Side-chain replacements in a nanobody directed at a Bacteroidales carrier domain protein

The target was a carrier domain-containing protein from Bacteroidales. Its site was largely helical, with a hydrophobic surface bordered by acidic residues.

Target sequence: METKVLDILKDVFELDVVDESCSQENCAAWDSMGQLNLVAELEDIFDVSLEPEEIGSMKSYEDIVRILKSKGVE

Starting binder, a nanobody of 122 residues: EVQLVESGGGLVQPGRSLTLSCAASGFISDNDHMGWYRQAPGKQRELVALIIGDLTFYADSVKGRFTISRDNAKNSIYLQMNSLRPEDTALYYCAKVDRRYVFRPELGDNYWGQGTQVTVSS

Structure prediction before any mutation:
Amino acid sequence: METKVLDILKDVFELDVVDESCSQENCAAWDSMGQLNLVAELEDIFDVSLEPEEIGSMKSYEDIVRILKSKGVE
Amino acid sequence: EVQLVESGGGLVQPGRSLTLSCAASGFISDNDHMGWYRQAPGKQRELVALIIGDLTFYADSVKGRFTISRDNAKNSIYLQMNSLRPEDTALYYCAKVDRRYVFRPELGDNYWGQGTQVTVSS
């Protein structure tokens, strides 16, 4: 799961390098439209539906992993 | 099935404001992706703003100037457009969109209104 999340972040935000420190604070491409694109990719790849509260709290790699675990992704 | 009716378009001078309204006839849940799109002549329809529950998302070209909102009691979605510019001139559509195709709205099973014209000109 974690490796897939890093790959998604790298692809969606077109990053040269990505690691677990990735967040909205250090990634300029993670803007309003980037968030929508990220959510769409996460839902498609992990076959989950993200609730508005989950989308709104999703601000870092750590948040993504926590939310996906709460939805049963291993 | 949802039917959407837009209103509030018109001709205004640059720097002025307009409020677009979208009345829905049918159920809209908090998880539905409701949005405003616009299409200028000779261009593809583009996302302007999206609302999911209480979360709002904006295109860079309108961020800070436009505000999308929802009134569940009136089953309505609004777009407050401030500091209007000539490049905002377009036919504005309210939509309930397939979450998979927000950026490619021609692909989903979407519900569209008829559109309301906004013209910003001296």

All structures and binding outcomes described here were predicted by computation rather than measured. Residues were numbered sequentially along each chain, without an antibody numbering scheme.

In the starting model, the binder's CDR2 covered much of the hydrophobic surface: Leu50 lay against target Leu36, Leu55 against target Pro52, Ile55 and Gly56, and Phe57 against target Ser32, Gln35 and Leu36. Binder Tyr58 made a backbone hydrogen bond to target Ser32, and Asn31 in CDR1 hydrogen-bonded to target Glu51. CDR3 made contact through Arg99 and Phe103. In the framework, Leu47 rested on target Met33, and Asp60 sat near the like charge of target Asp31.

1. Thr56Gly, in the binder's CDR2, was predicted to stabilize the complex. Threonine and glycine both only grazed target Ser32, so the contacts did not explain the gain, although glycine may have let the loop adopt a more comfortable backbone conformation. This mutant became the working design.

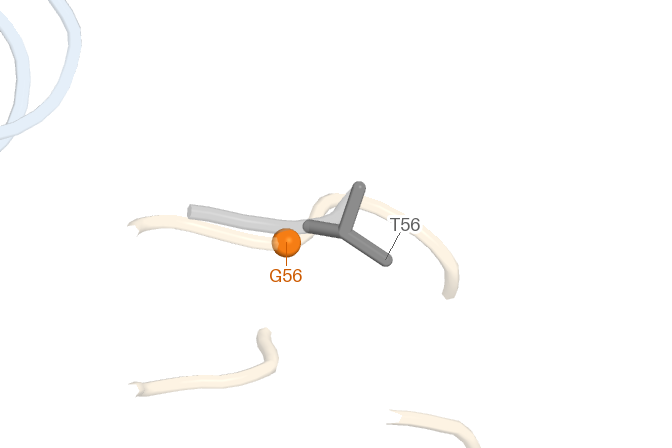
Binder Thr56Gly, with the old side chain in gray and the new in orange; target residues, blue in the close-ups, were here too distant to be drawn. These views use one predicted model apiece and draw its polar contacts as dashes; the text counts only contacts that most of the models share.

2. As far as predicted binding went, Leu55Asp in CDR2 was highly detrimental. Leucine had covered target Pro52, Ile55 and Gly56, whereas the mutant could not be placed on the target with confidence. A carboxylate on this nonpolar patch would probably lose its water without finding a compensating partner. Leucine was kept.

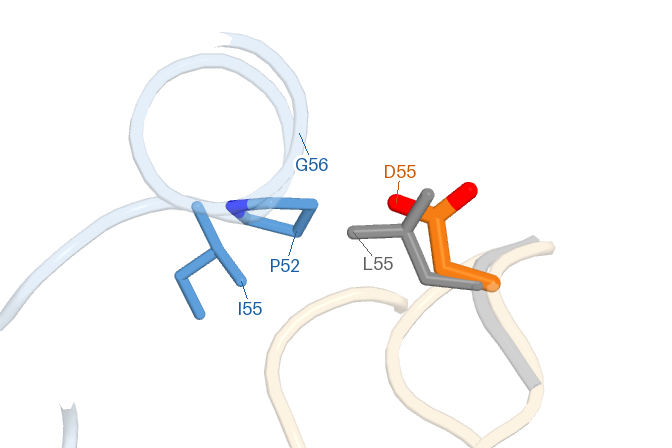
Binder Leu55Asp, superimposed on the earlier pose, with target Pro52, Ile55 and Gly56.

3. With Arg99Ser in CDR3, the binder was expected to bind more avidly. Arginine had formed a salt bridge with target Glu43 and a hydrogen bond to the backbone of target Leu50; serine simply hydrogen-bonded to Glu43. The neighbouring binder Arg100, however, gained a hydrogen bond to the backbone of target Glu43, packing against target Asp44 and a salt bridge with target Asp47. The smaller residue may have allowed its neighbour to settle on this acidic cluster. The replacement joined Thr56Gly in the working design.

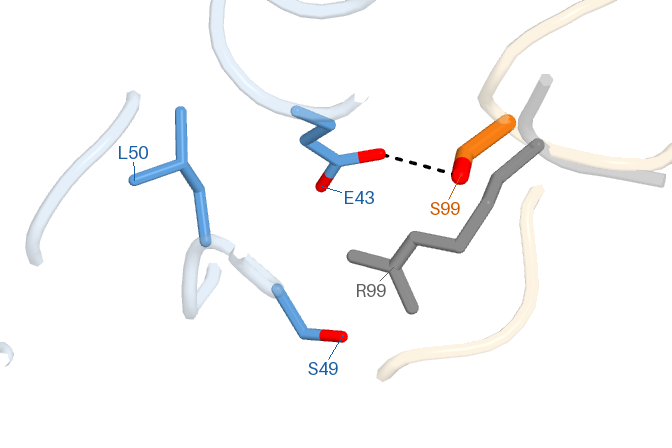
Binder Arg99Ser with target Glu43, Ser49 and Leu50.

4. Once Ile52Gln/Gly56Ser was in CDR2, computed affinity was much lower. Binder Ile52 had rested on target Pro52 and Ile55, and binder Gly56 had brushed target Ser32, but the mutant gave no reliable binding arrangement. A polar amide on the hydrophobic patch or the loss of glycine's flexibility could have been responsible. Neither replacement was retained.

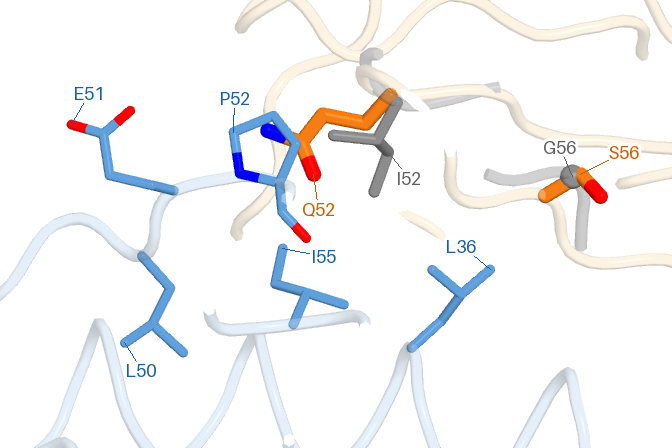
Binder Ile52Gln/Gly56Ser, overlaid on the earlier pose, with target Leu36, Leu50, Glu51, Pro52 and Ile55.

5. Phe57Tyr within CDR2 strongly disfavored modelled binding. The phenyl ring had lain against target Ser32, Gln35 and Leu36, and with tyrosine the binder's position became uncertain. Since the two residues differ only by a hydroxyl, the ring's tip probably lacked either room or a hydrogen-bonding partner for that group. The working design kept phenylalanine.

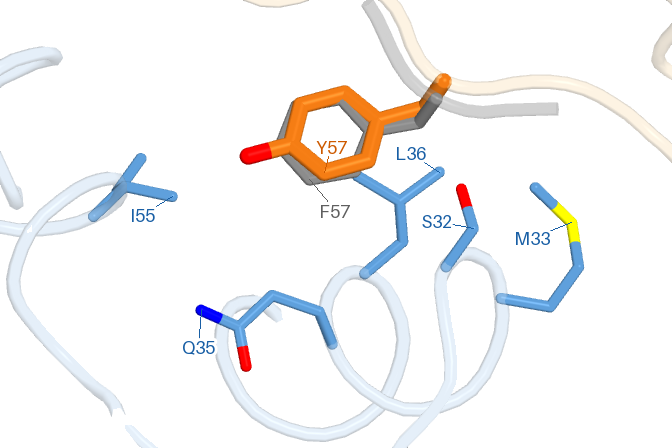
Binder Phe57Tyr with target Ser32, Met33, Gln35, Leu36 and Ile55.

6. Ile52Arg/Arg100Asn, spanning CDR2 and CDR3, was predicted to destabilize the complex severely. It put a charge where binder Ile52 had met target Pro52 and Ile55, and removed the arginine that, in the working design, bridged to target Asp44 and Asp47. No dependable complex emerged, and this mutant alone could not apportion the loss. It was set aside.

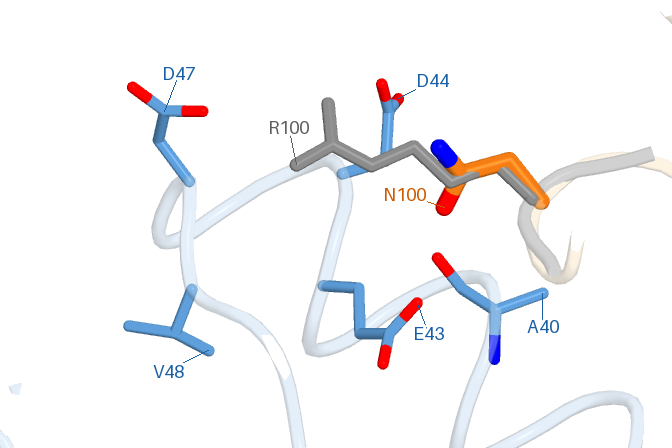
Binder Arg100Asn, superimposed on the earlier pose, with target Ala40, Glu43, Asp44, Asp47 and Val48.

7. For computed binding, Arg100Phe/Phe103Gln in CDR3 was detrimental. Binder Phe100 still leaned on target Asp44 but lacked arginine's salt bridges and hydrogen bond. Binder Phe103 had packed against target Met33, Leu36 and Asn37, whereas glutamine only skimmed Met33 and Asn37. Lost charge pairing and lost packing may both have contributed, and the pair was not carried forward.

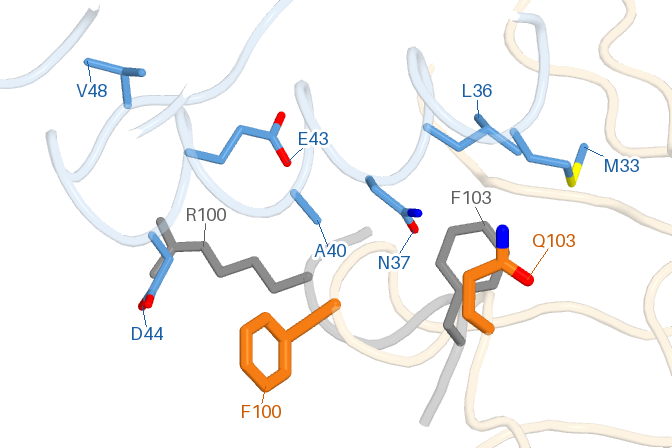
Binder Arg100Phe/Phe103Gln with target Met33, Leu36, Asn37, Glu43 and Asp44 among the residues drawn.

8. With Phe103Leu in CDR3, the binder was expected to bind about as before. Leucine kept the packing against target Asn37, though not that against target Met33 and Leu36. A smaller hydrophobic side chain thus appeared sufficient here, but it offered no clear advantage and phenylalanine stayed.

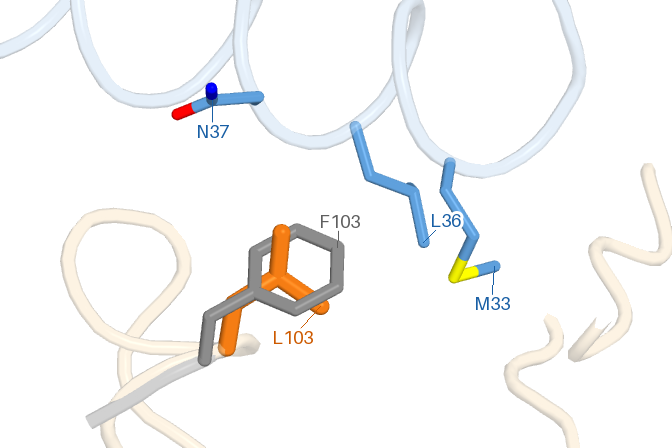
Binder Phe103Leu with target Met33, Leu36 and Asn37.

9. Once Ile52Arg alone was in CDR2, predicted affinity fell sharply. Isoleucine's contact with target Pro52 and Ile55 gave way to a complex that could not be confidently modelled. A long, charged side chain presumably suited this nonpolar patch poorly, despite the target's overall acidity. This replacement could by itself have accounted for the loss in mutant 6, and it was discarded.

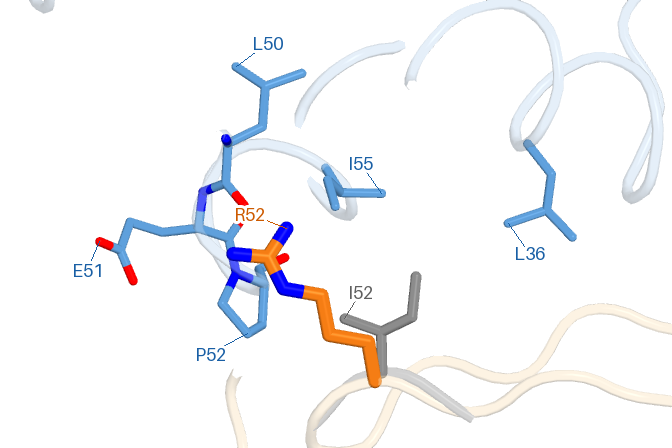
Binder Ile52Arg, overlaid on the earlier pose, with target Leu36, Leu50, Glu51, Pro52 and Ile55.

10. Ile52Trp/Ser99Leu, within CDR2 and CDR3, strongly disfavored predicted binding. Tryptophan retained target Pro52 and Ile55 and also reached target Val39 and Leu50. Leucine exchanged serine's hydrogen bond to target Glu43 for packing against target Leu36 and Ala40. Elsewhere, binder Asn31 lost its hydrogen bond to target Glu51, and binder Phe57 its packing against target Ser32. The added bulk may have made local contacts at the expense of the wider fit. The working design was unchanged.

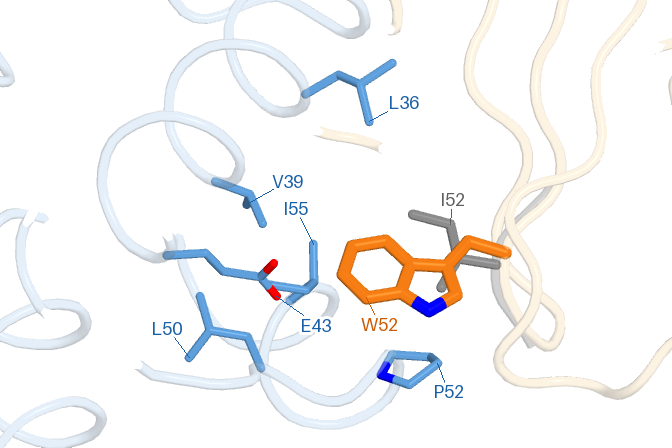
Binder Ile52Trp with target Leu36, Val39, Glu43, Leu50, Pro52 and Ile55.

11. Phe57Thr/Tyr58Ile in CDR2 was computed to destabilize the complex greatly. The original pair had supplied packing against target Ser32, Gln35 and Leu36 and a backbone hydrogen bond to Ser32; the mutant had no well-defined placement. Threonine was perhaps too small to stand in for the ring, although its effect could not be separated from that of isoleucine. Both aromatic residues were kept.

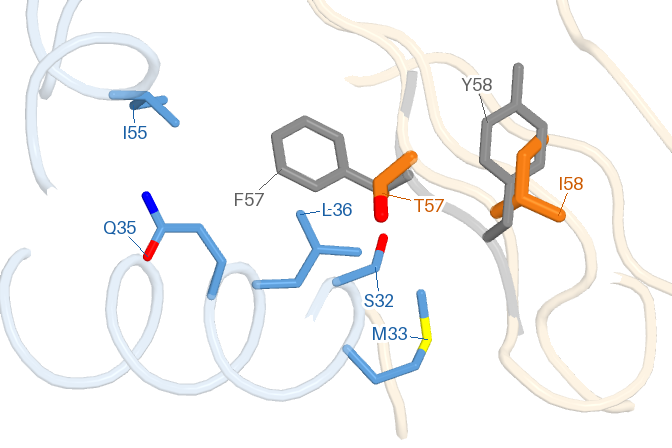
Binder Phe57Thr/Tyr58Ile, superimposed on the earlier pose, with target Ser32, Met33, Gln35, Leu36 and Ile55.

12. In terms of modelled binding, Ala59Leu/Arg100Asn was very detrimental. At CDR2 position 59, leucine, like alanine, made only marginal contact with target Met33. In CDR3, the short, neutral asparagine merely brushed target Ala40 and Asp44, giving up arginine's salt bridges and hydrogen bond. The contacts pointed toward position 100 without excluding a cost from leucine, and neither replacement was adopted.

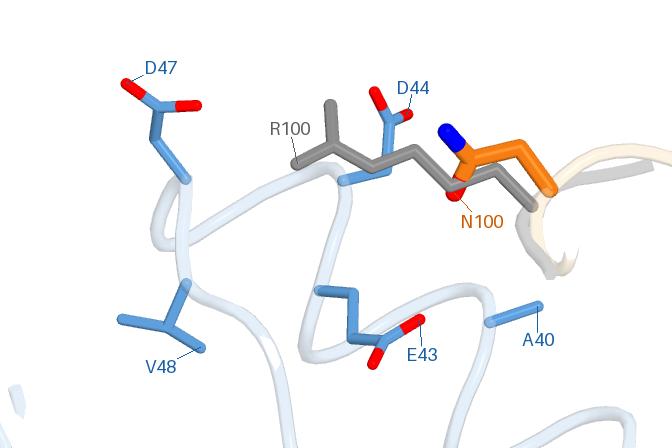
Binder Arg100Asn with target Ala40, Glu43, Asp44, Asp47 and Val48.

13. With Leu55Phe in CDR2, the binder was predicted to bind less avidly. The ring still met target Pro52 and Gly56, but lay against target Glu53 in place of target Ile55. Trading a hydrophobic partner for a charged one probably made a poorer match, though the penalty was smaller than with aspartate. Leucine remained.

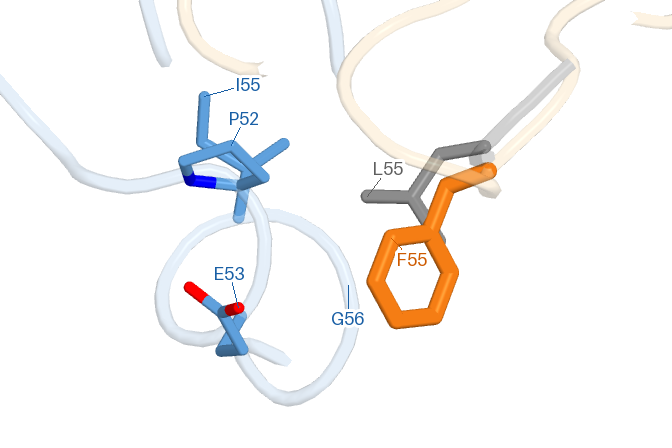
Binder Leu55Phe with target Pro52, Glu53, Ile55 and Gly56.

14. Once Ser99Tyr/Arg100Tyr was in CDR3, expected affinity was far lower. Serine and arginine had together engaged target Glu43, Asp44 and Asp47, while the mutant found no convincing position on the target. Two bulky, uncharged rings may have crowded this acidic region while offering it no countercharge. The pair was dropped.

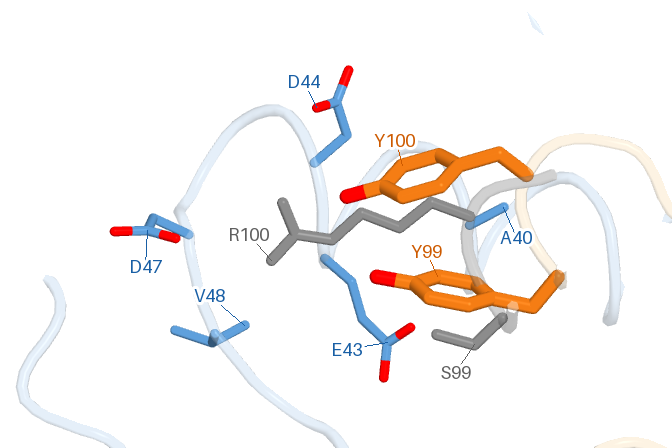
Binder Ser99Tyr/Arg100Tyr with target Ala40, Glu43, Asp44, Asp47 and Val48.

15. Arg100Lys within CDR3 disfavored computed binding. Lysine preserved the positive charge yet only grazed target Asp44, reproducing neither the salt bridges to target Asp44 and Asp47 nor the hydrogen bond to the backbone of target Glu43. Arginine's flat guanidinium group, which can donate hydrogen bonds in several directions, seemed to matter beyond its charge. It was retained.

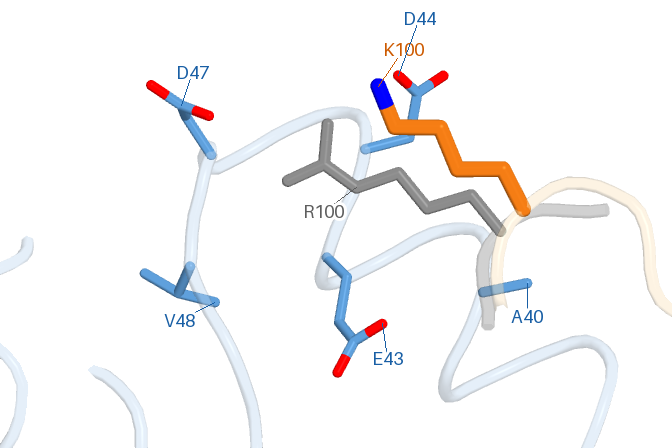
Binder Arg100Lys with target Ala40, Glu43, Asp44, Asp47 and Val48.

16. Leu55Pro in CDR2 was predicted to destabilize the complex severely. Where leucine had spanned target Pro52, Ile55 and Gly56, proline left the binding mode unresolved. Its ring has less reach and restricts the backbone, so it may have both removed packing and distorted the loop. The working design stood.

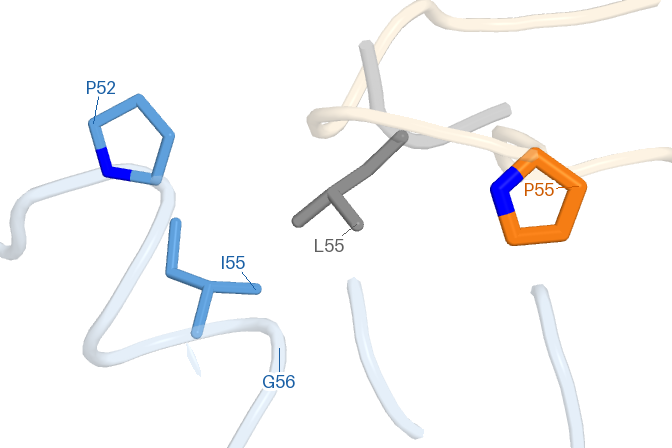
Binder Leu55Pro, overlaid on the earlier pose, with target Pro52, Ile55 and Gly56.

17. As far as predicted binding was concerned, Arg100Asp in CDR3 was highly detrimental. Aspartate made no persistent contact with the target, and binder Ile52 also lost its packing against target Pro52. Repulsion from target Glu43, Asp44 and Asp47, arginine's former partners, plausibly explained why this mutant fared worse than the lysine one. It was not kept.

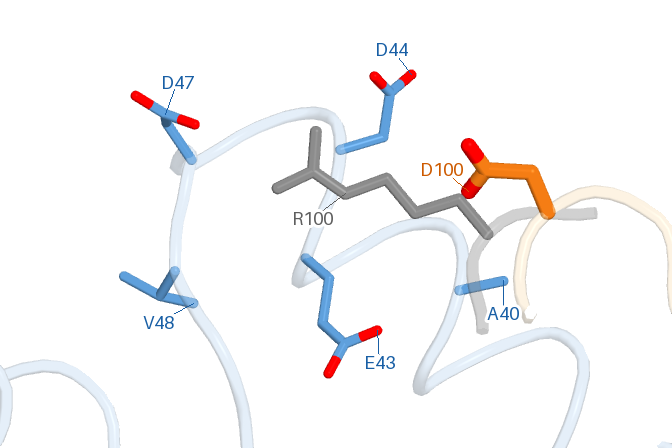
Binder Arg100Asp with target Ala40, Glu43, Asp44, Asp47 and Val48.

18. With His33Tyr/Ile52Val, in CDR1 and CDR2, the binder was expected to bind more avidly. Histidine had made no lasting target contact, whereas tyrosine lightly touched target Leu36, Val39, Glu43 and Ile55. Valine kept the packing against target Pro52 but gave up target Ile55, and binder Arg100 gained a hydrogen bond to the backbone of target Val48. The smaller valine may have made room for tyrosine, but neither replacement was examined alone. Both entered the working design.

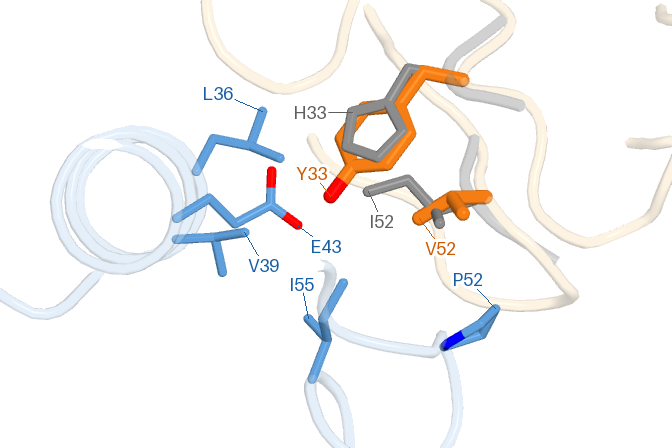
Binder His33Tyr/Ile52Val with target Leu36, Val39, Glu43, Pro52 and Ile55.

The best design of the series carried His33Tyr/Ile52Val/Thr56Gly/Arg99Ser. It ranked far above the starting nanobody in predicted binding, and its interface was modelled with moderate confidence.

Final binder sequence: EVQLVESGGGLVQPGRSLTLSCAASGFISDNDYMGWYRQAPGKQRELVALIVGDLGFYADSVKGRFTISRDNAKNSIYLQMNSLRPEDTALYYCAKVDSRYVFRPELGDNYWGQGTQVTVSS

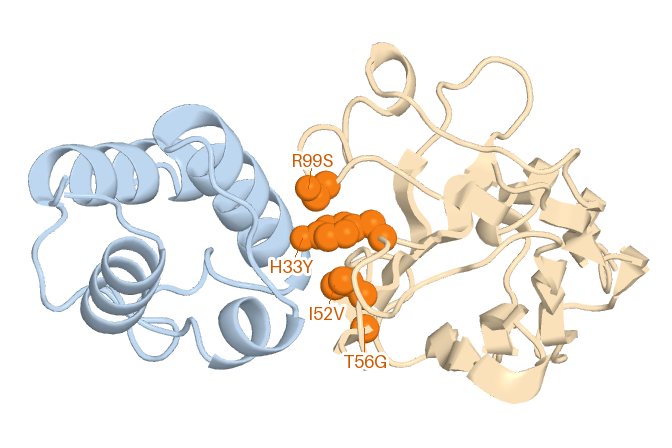
The whole final complex, with the target in pale blue, the binder in pale orange and the side chains that differ from the start as orange spheres.

Overall, the predictions favored a binder that met the target's hydrophobic surface with nonpolar side chains of closely matched size. Around target Pro52 and Ile55, this meant leucine at binder position 55 and a compact aliphatic residue at 52, either isoleucine or, best, valine paired with Tyr33. Against target Ser32, Gln35 and Leu36 it meant phenylalanine at binder position 57, preceded by glycine at 56. Binder position 103 was more tolerant, accepting leucine as well as phenylalanine.

At the target's acidic cluster of Glu43, Asp44 and Asp47, the predictions favored arginine at binder position 100 beside a small, hydrogen-bonding serine at 99. They argued against lysine and especially aspartate at 100, against the charged residues tried at 52 and 55, against proline or phenylalanine at 55, and against a hydroxyl on the ring at 57. Nor did they favor enlarging binder positions 52 and 99 together, which added local contacts while costing others across the interface.